# Design review: a nanobody against a YaeQ family protein

Target, a bacterial YaeQ family protein: MALKPTIYKVELQLSDTDRHCYETCHMTLAQHPSETLQRMMVRLMVFGINYHQDLSFTRGLSSTDEPELWQVGPDGQIEHWIELGQASPDRLRKAVSRAPKISLYAYGREVDTWWEKQGQAISGLPKVTVWRFEDREVEPLEMFVSRSMQLSLTISDGELYLSDSNNHLSLKAVQLHFEK

Starting nanobody: EVQLVESGGGLVQPGGSLRLSCAASRFTIIKAFMYWVRQAPGKGLEWVSEIMKRANITKYPDSVKGRFTISRDNAKNTLYLQMNSLRPEDTAVYYCAAIPGAYYSYGNVEAIDYRGQGTLVTVSS

Backbone model:
Amino acid sequence: MALKPTIYKVELQLSDTDRHCYETCHMTLAQHPSETLQRMMVRLMVFGINYHQDLSFTRGLSSTDEPELWQVGPDGQIEHWIELGQASPDRLRKAVSRAPKISLYAYGREVDTWWEKQGQAISGLPKVTVWRFEDREVEPLEMFVSRSMQLSLTISDGELYLSDSNNHLSLKAVQLHFEK
Amino acid sequence: EVQLVESGGGLVQPGGSLRLSCAASRFTIIKAFMYWVRQAPGKGLEWVSEIMKRANITKYPDSVKGRFTISRDNAKNTLYLQMNSLRPEDTAVYYCAAIPGAYYSYGNVEAIDYRGQGTLVTVSS
């Protein structure tokens, strides 16, 4: 039997003042049994940061050849490939052959160690931009989780302000640069 | 109100072909992940095809891969399922289904927001 995901419904009121993007997004998140609530919510934050009408979640953890999110135009071309976590240089190299723009969002306790080991190789790849979230900023994201979420996300000067009727927090994706 | 109306079912012999259609009204099918799902007698819903919103990226379970083809006609706002090399185990009520907005699919039929009333396909000698 294949493992069954948990289904969450989300209404996301996006107010991205940096891109002048104001949308109400209705979406379904499927949480793979091995995916933490934190990871699922980071996926949602990354969706908001990169919103486009052609952006969608993929099979993610259920597929070795799909990213976490991608923007796929009407002609079927992948326009933006978005990875989540501490991806290997080899995985990103494959993504470079598949899309003209690749974004990687790293998070968690191991980001510094991973970046020290892999950052030179990753920085040598074309088309790739690398971001991180601070672990202490993403850990509380799971407090927003319910089966039917109604969320407000405001983005201003690169800062994300997430709220619902009971909770609010802020977090920021910071671009990584490899220093030799 | 959203309506999805399936047609094209019927009785067909093993090895035969059918083409199912799903006409959508008050709902734009290019804006949603669209699905065909089926329910055999006495069984639950089973996913049989998916087409990505805004793109012609398609997915199928192994049970129908190579035999079934999902497609859509945006001008007619109509979804299709071409079924070839039909087998008796393909006998089921077939439903057109949608998940609007951003979504990925594990083939989980519980995520479906809209489906039609279905069309019966019977594969028998």

The site spanned several target strands and neighbouring loops and reached helical Phe47. The binder's CDR2 lay against target Gln53 to Leu55, Glu66, Trp70 and Val72, and CDR1 met Ser56. CDR3 covered target residues including Lys4, Ile7, Lys9, Thr28 and Phe57 to Arg59.

Residues are numbered sequentially along each chain, without an antibody numbering scheme. Nothing was measured: all structures were predicted, and every outcome came from comparing the modelled interfaces.

## 1. Phenylalanine 33 to lysine

Changing phenylalanine 33 to lysine in CDR1 was predicted to weaken binding. The ring had rested on target Ser56, whereas the lysine variant could not be placed reliably. A flexible, charged chain may have been a poor substitute for that flat surface. The starting design remained the current lead.

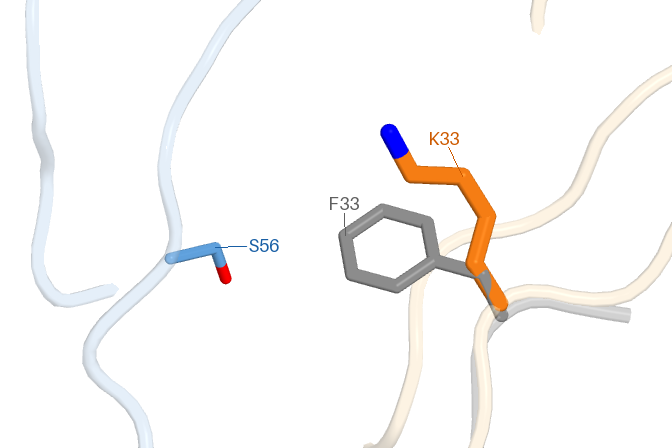
Phenylalanine 33 to lysine beside target Ser56, with the old side chain gray, the new one orange and the target's residues blue. Here and below, any dashes link polar atoms that lie close in one sampled model; some don't hold up in repeat predictions, and the text doesn't count them.

## 2. Isoleucine 99 to tyrosine

In CDR3, isoleucine 99 to tyrosine was expected to hurt and was set aside. Ile99 had only grazed target Thr28, and the variant gave no trustworthy arrangement. The ring may have lacked room, but the contacts did not establish a cause.

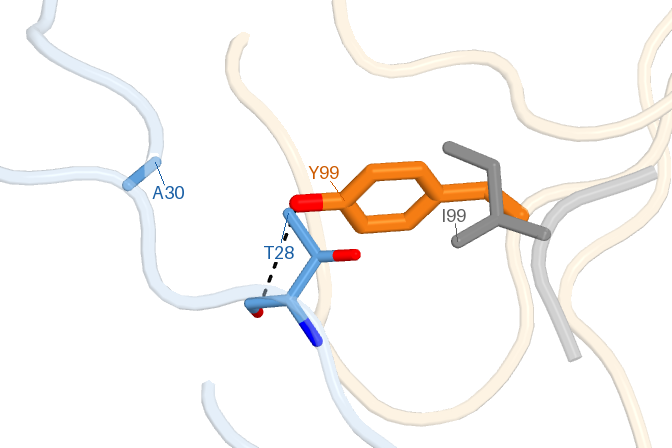
Isoleucine 99 to tyrosine, with target Thr28 and Ala30.

## 3. Asparagine 108 to tyrosine

Asparagine 108 to tyrosine was predicted to strengthen binding, and this variant became the current lead. The CDR3 asparagine had leaned on target Ile7. Tyrosine instead lay against Pro5 and Ala30 and hydrogen-bonded to Ser62, suggesting that a ring with a polar tip suited this mixed surface.

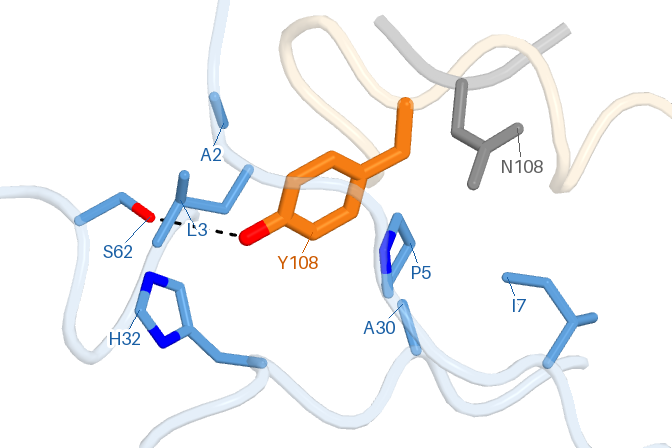
Asparagine 108 to tyrosine, among target residues including Pro5, Ile7, Ala30 and Ser62.

## 4. Arginine 54 to tryptophan

Weaker binding was predicted for arginine 54 to tryptophan, so the current lead stood. In CDR2, Arg54 had packed against target Gln53 and Asp54 and formed a salt bridge with the latter. Tryptophan hydrogen-bonded to Asp54 and reached Pro74, while binder Lys53 lost its hydrogen bond to the target Leu55 backbone. The new contacts apparently did not repay the loss of that bond and the charge pair.

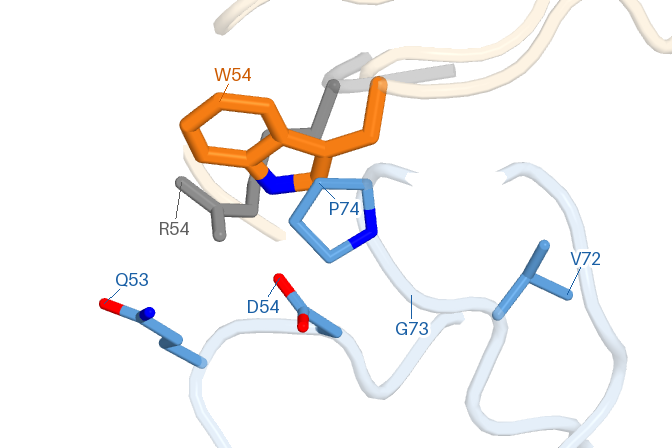
Arginine 54 to tryptophan, near target Gln53, Asp54 and Pro74.

## 5. Alanine 102 to leucine

Alanine 102 to leucine left predicted binding about the same and was not carried forward. This CDR3 residue kept its contact with target Phe47 and added Met27. The hydrophobic patch seemed to accept a larger side chain without rewarding it.

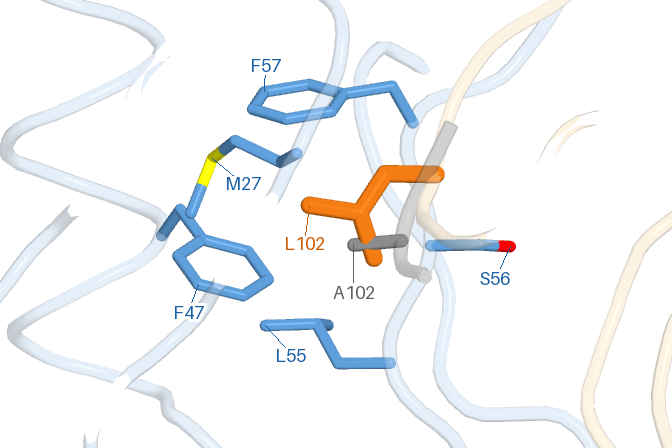
Alanine 102 to leucine, near target Met27, Phe47 and Phe57.

## 6. Alanine 55 to threonine

The CDR2 edit alanine 55 to threonine was expected neither to help nor to hurt, and alanine stayed. It had skimmed target Val72, Gly73, Pro74 and Gly76. The larger threonine sat more firmly against Val72 and Gly76, but that packing evidently added little.

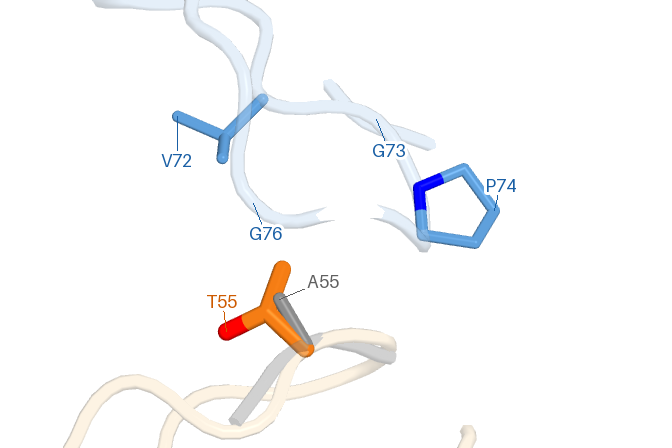
Alanine 55 to threonine, with target Val72, Gly73, Pro74 and Gly76.

## 7. Tyrosine 104 to serine

Changing tyrosine 104 to serine in CDR3 was expected to help, and the edit joined Tyr108 in the current lead. The ring had covered target Phe57, Thr58 and Arg59, while serine only brushed the first two. Reduced contact did not itself explain the gain; removing bulk may have let the loop settle better.

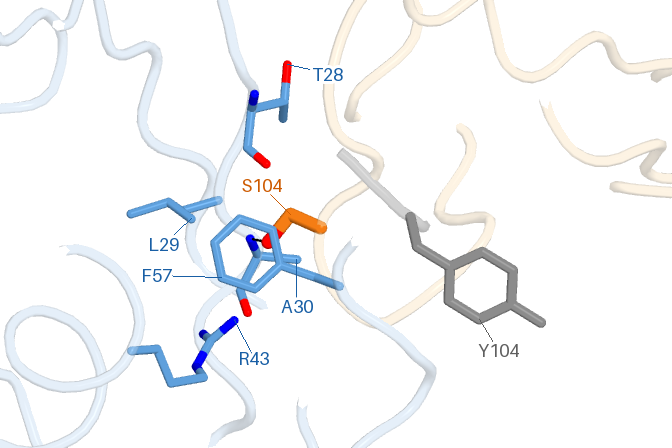
Tyrosine 104 to serine, with the old binder laid onto the new pose near target Thr28, Arg43 and Phe57.

## 8. Aspartate 113 to tyrosine

Aspartate 113 to tyrosine was predicted to weaken binding sharply and was dropped. Late in CDR3, Asp113 had formed a salt bridge with target Lys9, which tyrosine replaced with packing against Lys9, His26 and Met27. Binder Tyr108 also lost contact with target Ala30.

Elsewhere, binder Lys53 gained packing on target Asp54, binder Glu110 a salt bridge to Lys4, and binder Ala111 a backbone hydrogen bond to Thr28. These did not compensate, which suggested that pairing with the charge of Lys9 mattered.

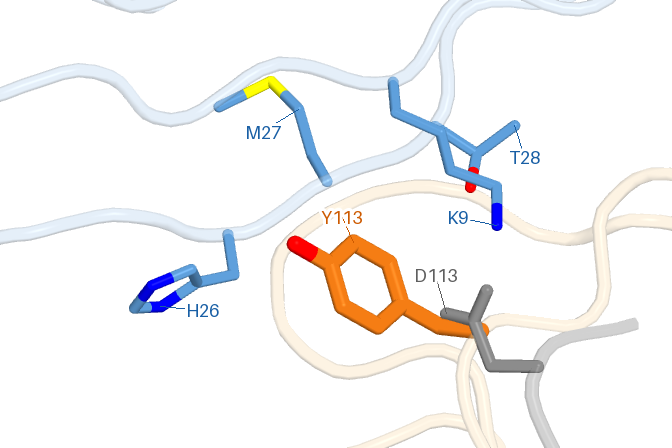
Aspartate 113 to tyrosine, with target Lys9, His26, Met27 and Thr28.

## 9. Serine 105 to tyrosine

Serine 105 to tyrosine was expected to hurt, leaving the current lead unchanged. The CDR3 serine had made only glancing contact with target Arg59. Tyrosine lay on Thr28 and Ala30 and hydrogen-bonded to the backbone of Leu29 and Ala30. The richer contacts did not account for the outcome.

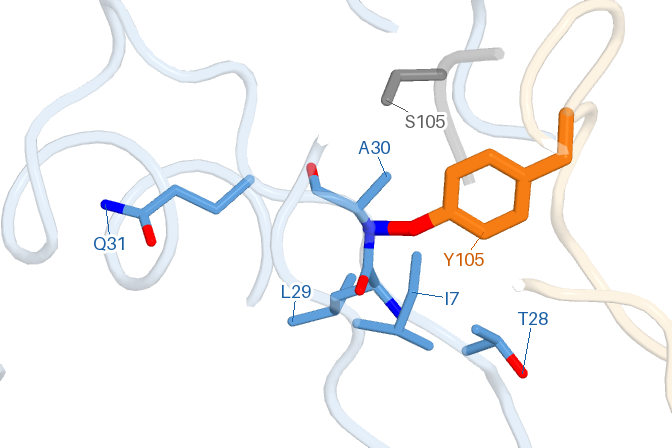
Serine 105 to tyrosine, with the old binder laid onto the new pose near target Thr28, Leu29 and Ala30.

## 10. Tyrosine 106 to threonine

Stronger binding was predicted for tyrosine 106 to threonine, which entered the current lead alongside Ser104 and Tyr108. Both side chains packed against target Arg59, so the contacts offered no clear reason. Possibly the compact threonine did the same job with less crowding in CDR3.

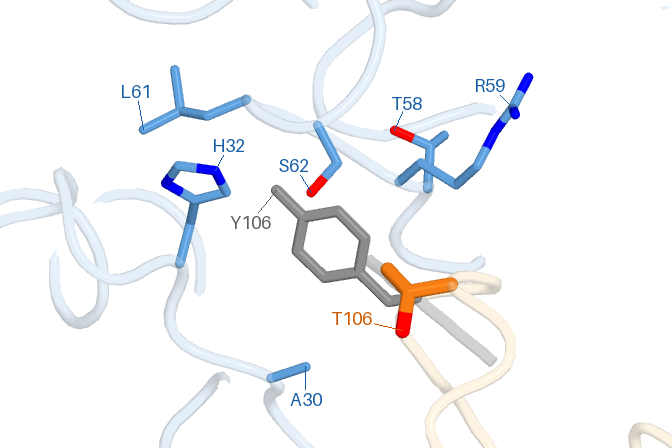
Tyrosine 106 to threonine, near target His32, Arg59 and Ser62.

## 11. Arginine 54 to phenylalanine

Arginine 54 to phenylalanine was expected to hurt badly, and arginine was retained. Its packing and its salt bridge to target Asp54 gave way to faint contacts with Gln53, Asp54, Gly73 and Pro74. Like tryptophan, phenylalanine removed the positive charge, and it could not offer a side-chain hydrogen bond either. Both results pointed to Asp54 preferring a charged partner.

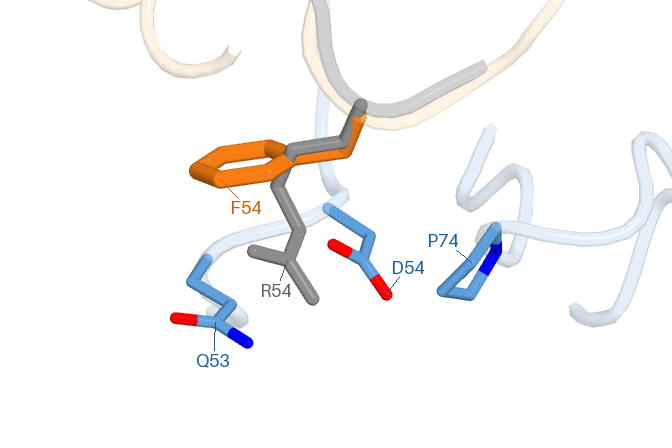
Arginine 54 to phenylalanine, with target Gln53, Asp54 and Pro74.

## 12. Tyrosine 108 to isoleucine

Predicted binding was essentially unchanged by tyrosine 108 to isoleucine, so tyrosine stayed. Isoleucine kept target Pro5, traded Ala30 for Ile7 and gave up the hydrogen bond to Ser62, while binder Glu110 gained a salt bridge with target Lys4. Nonpolar contact with Pro5, which asparagine had lacked, may have been the useful common feature.

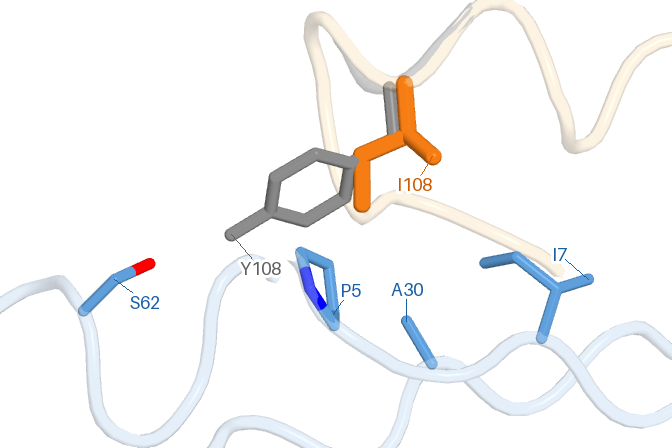
Tyrosine 108 to isoleucine, with target Pro5, Ile7, Ala30 and Ser62.

## 13. Serine 104 to lysine

Changing serine 104 to lysine was predicted to weaken binding greatly, and the edit was not kept. In the current lead, Ser104 now hydrogen-bonded to target Arg43. Lysine lost that bond and rested on Thr58. A long, positive chain probably fitted poorly near an arginine, at a position that had already favored serine over bulky tyrosine.

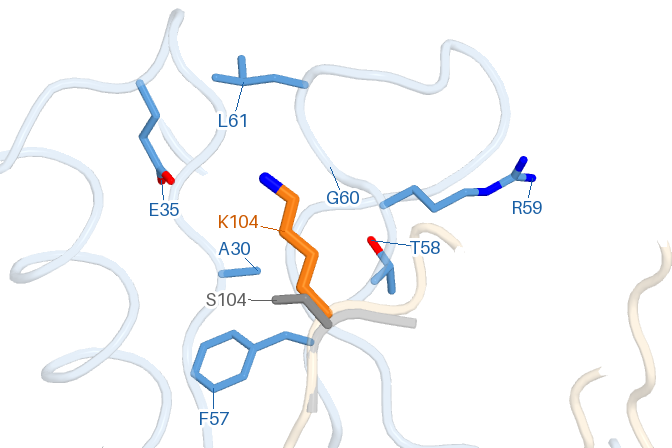
Serine 104 to lysine, near target Phe57, Thr58 and Arg59.

## 14. Glutamate 110 to tryptophan

A large loss of binding was predicted for glutamate 110 to tryptophan, and the current lead stood. The CDR3 glutamate had lain against target Ile7, but the variant's placement was too uncertain to interpret. Added bulk, or the loss of negative charge near target Lys4, could have been responsible.

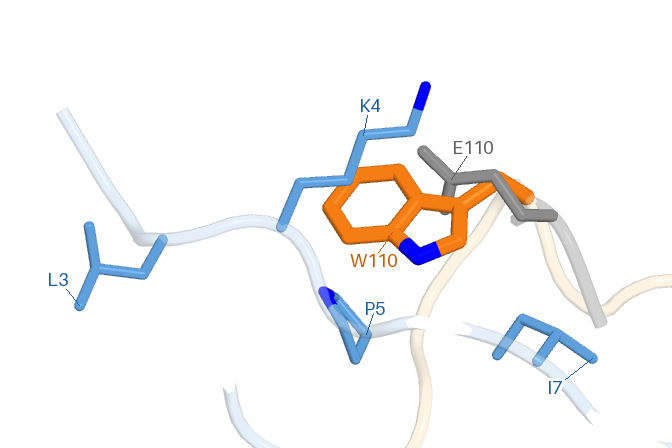
Glutamate 110 to tryptophan, with target Leu3, Lys4, Pro5 and Ile7.

## 15. Serine 105 to tyrosine beside Thr106

Serine 105 to tyrosine, this time with binder Thr106 present, was expected to hurt severely and was discarded. Serine had lightly touched target Thr58 and Arg59. Tyrosine met Ala30, and binder Glu110 gained contact with target Lys4. The ring had now fared poorly in two backgrounds, perhaps because it disturbed the loop's fit.

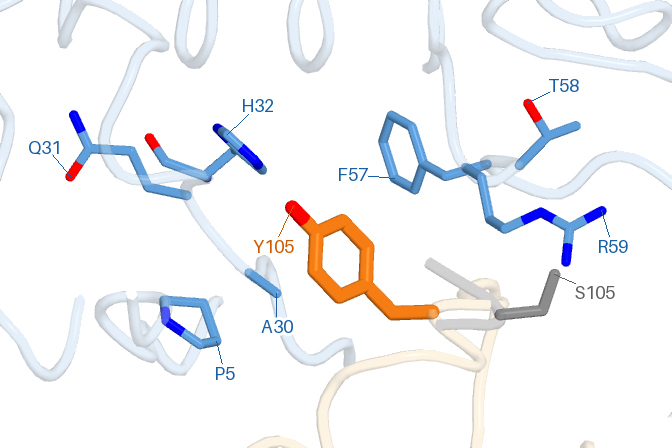
Serine 105 to tyrosine, near target Ala30, Thr58 and Arg59.

## 16. Serine 105 to aspartate

Serine 105 to aspartate was predicted to weaken binding markedly, so serine remained. Its slight contacts with target Thr58 and Arg59 gave way to a model with no dependable placement. Although an acid might have paired with Arg59, this result and those for tyrosine suggested a need for a small, neutral residue.

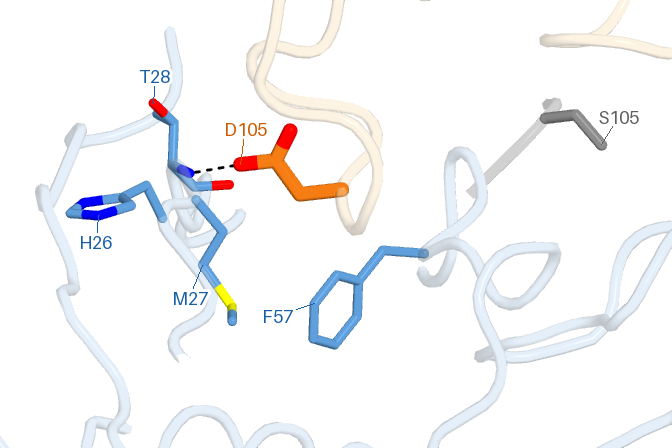
Serine 105 to aspartate, with the old binder laid onto the new pose near target His26, Met27, Thr28 and Phe57.

## The resulting design

The best design was variant 10, which carried asparagine 108 to tyrosine, tyrosine 104 to serine and tyrosine 106 to threonine. It was predicted to bind far more strongly than the start, with moderate confidence in its modelled interface.

Final sequence: EVQLVESGGGLVQPGGSLRLSCAASRFTIIKAFMYWVRQAPGKGLEWVSEIMKRANITKYPDSVKGRFTISRDNAKNTLYLQMNSLRPEDTAVYYCAAIPGAYSSTGYVEAIDYRGQGTLVTVSS

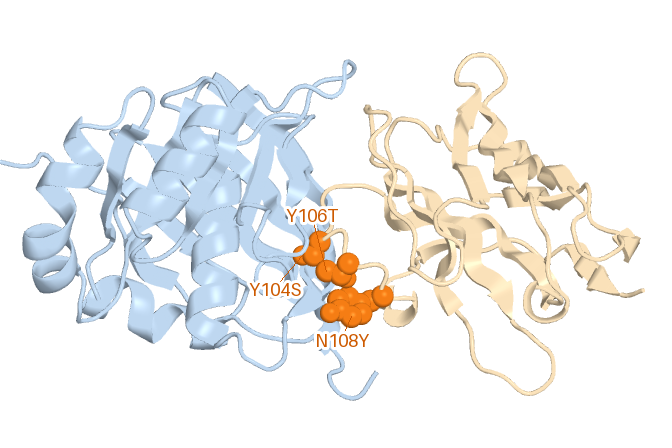
The whole final complex, with the target pale blue, the binder pale orange and the side chains that differ from the start as orange spheres.

## What this target wants from a binder

The predictions favored keeping two charge pairs: binder Arg54 with target Asp54, and binder Asp113 with target Lys9. They also preferred binder Phe33 on target Ser56 and binder Glu110 by Ile7, though each faced only one alternative. Three unedited binder residues added contacts of untested value: Met52 on target Trp70 and Val72, Lys53 on the Gln53 and Leu55 backbone, and Lys59 with Glu66.

Within the binder's CDR3, the predictions favored small, neutral, polar side chains at 104 to 106, with Ser104 bonding to target Arg43 and Thr106 against Arg59. Position 108 did best with tyrosine or isoleucine reaching target Pro5, while extra size at 55 and 102 brought no benefit.

The binder substitutions to avoid were aromatics at 54, 99, 105, 110 and 113, lysine at 33, lysine or tyrosine at 104, and aspartate at 105. Added contact alone was a poor guide to predicted binding.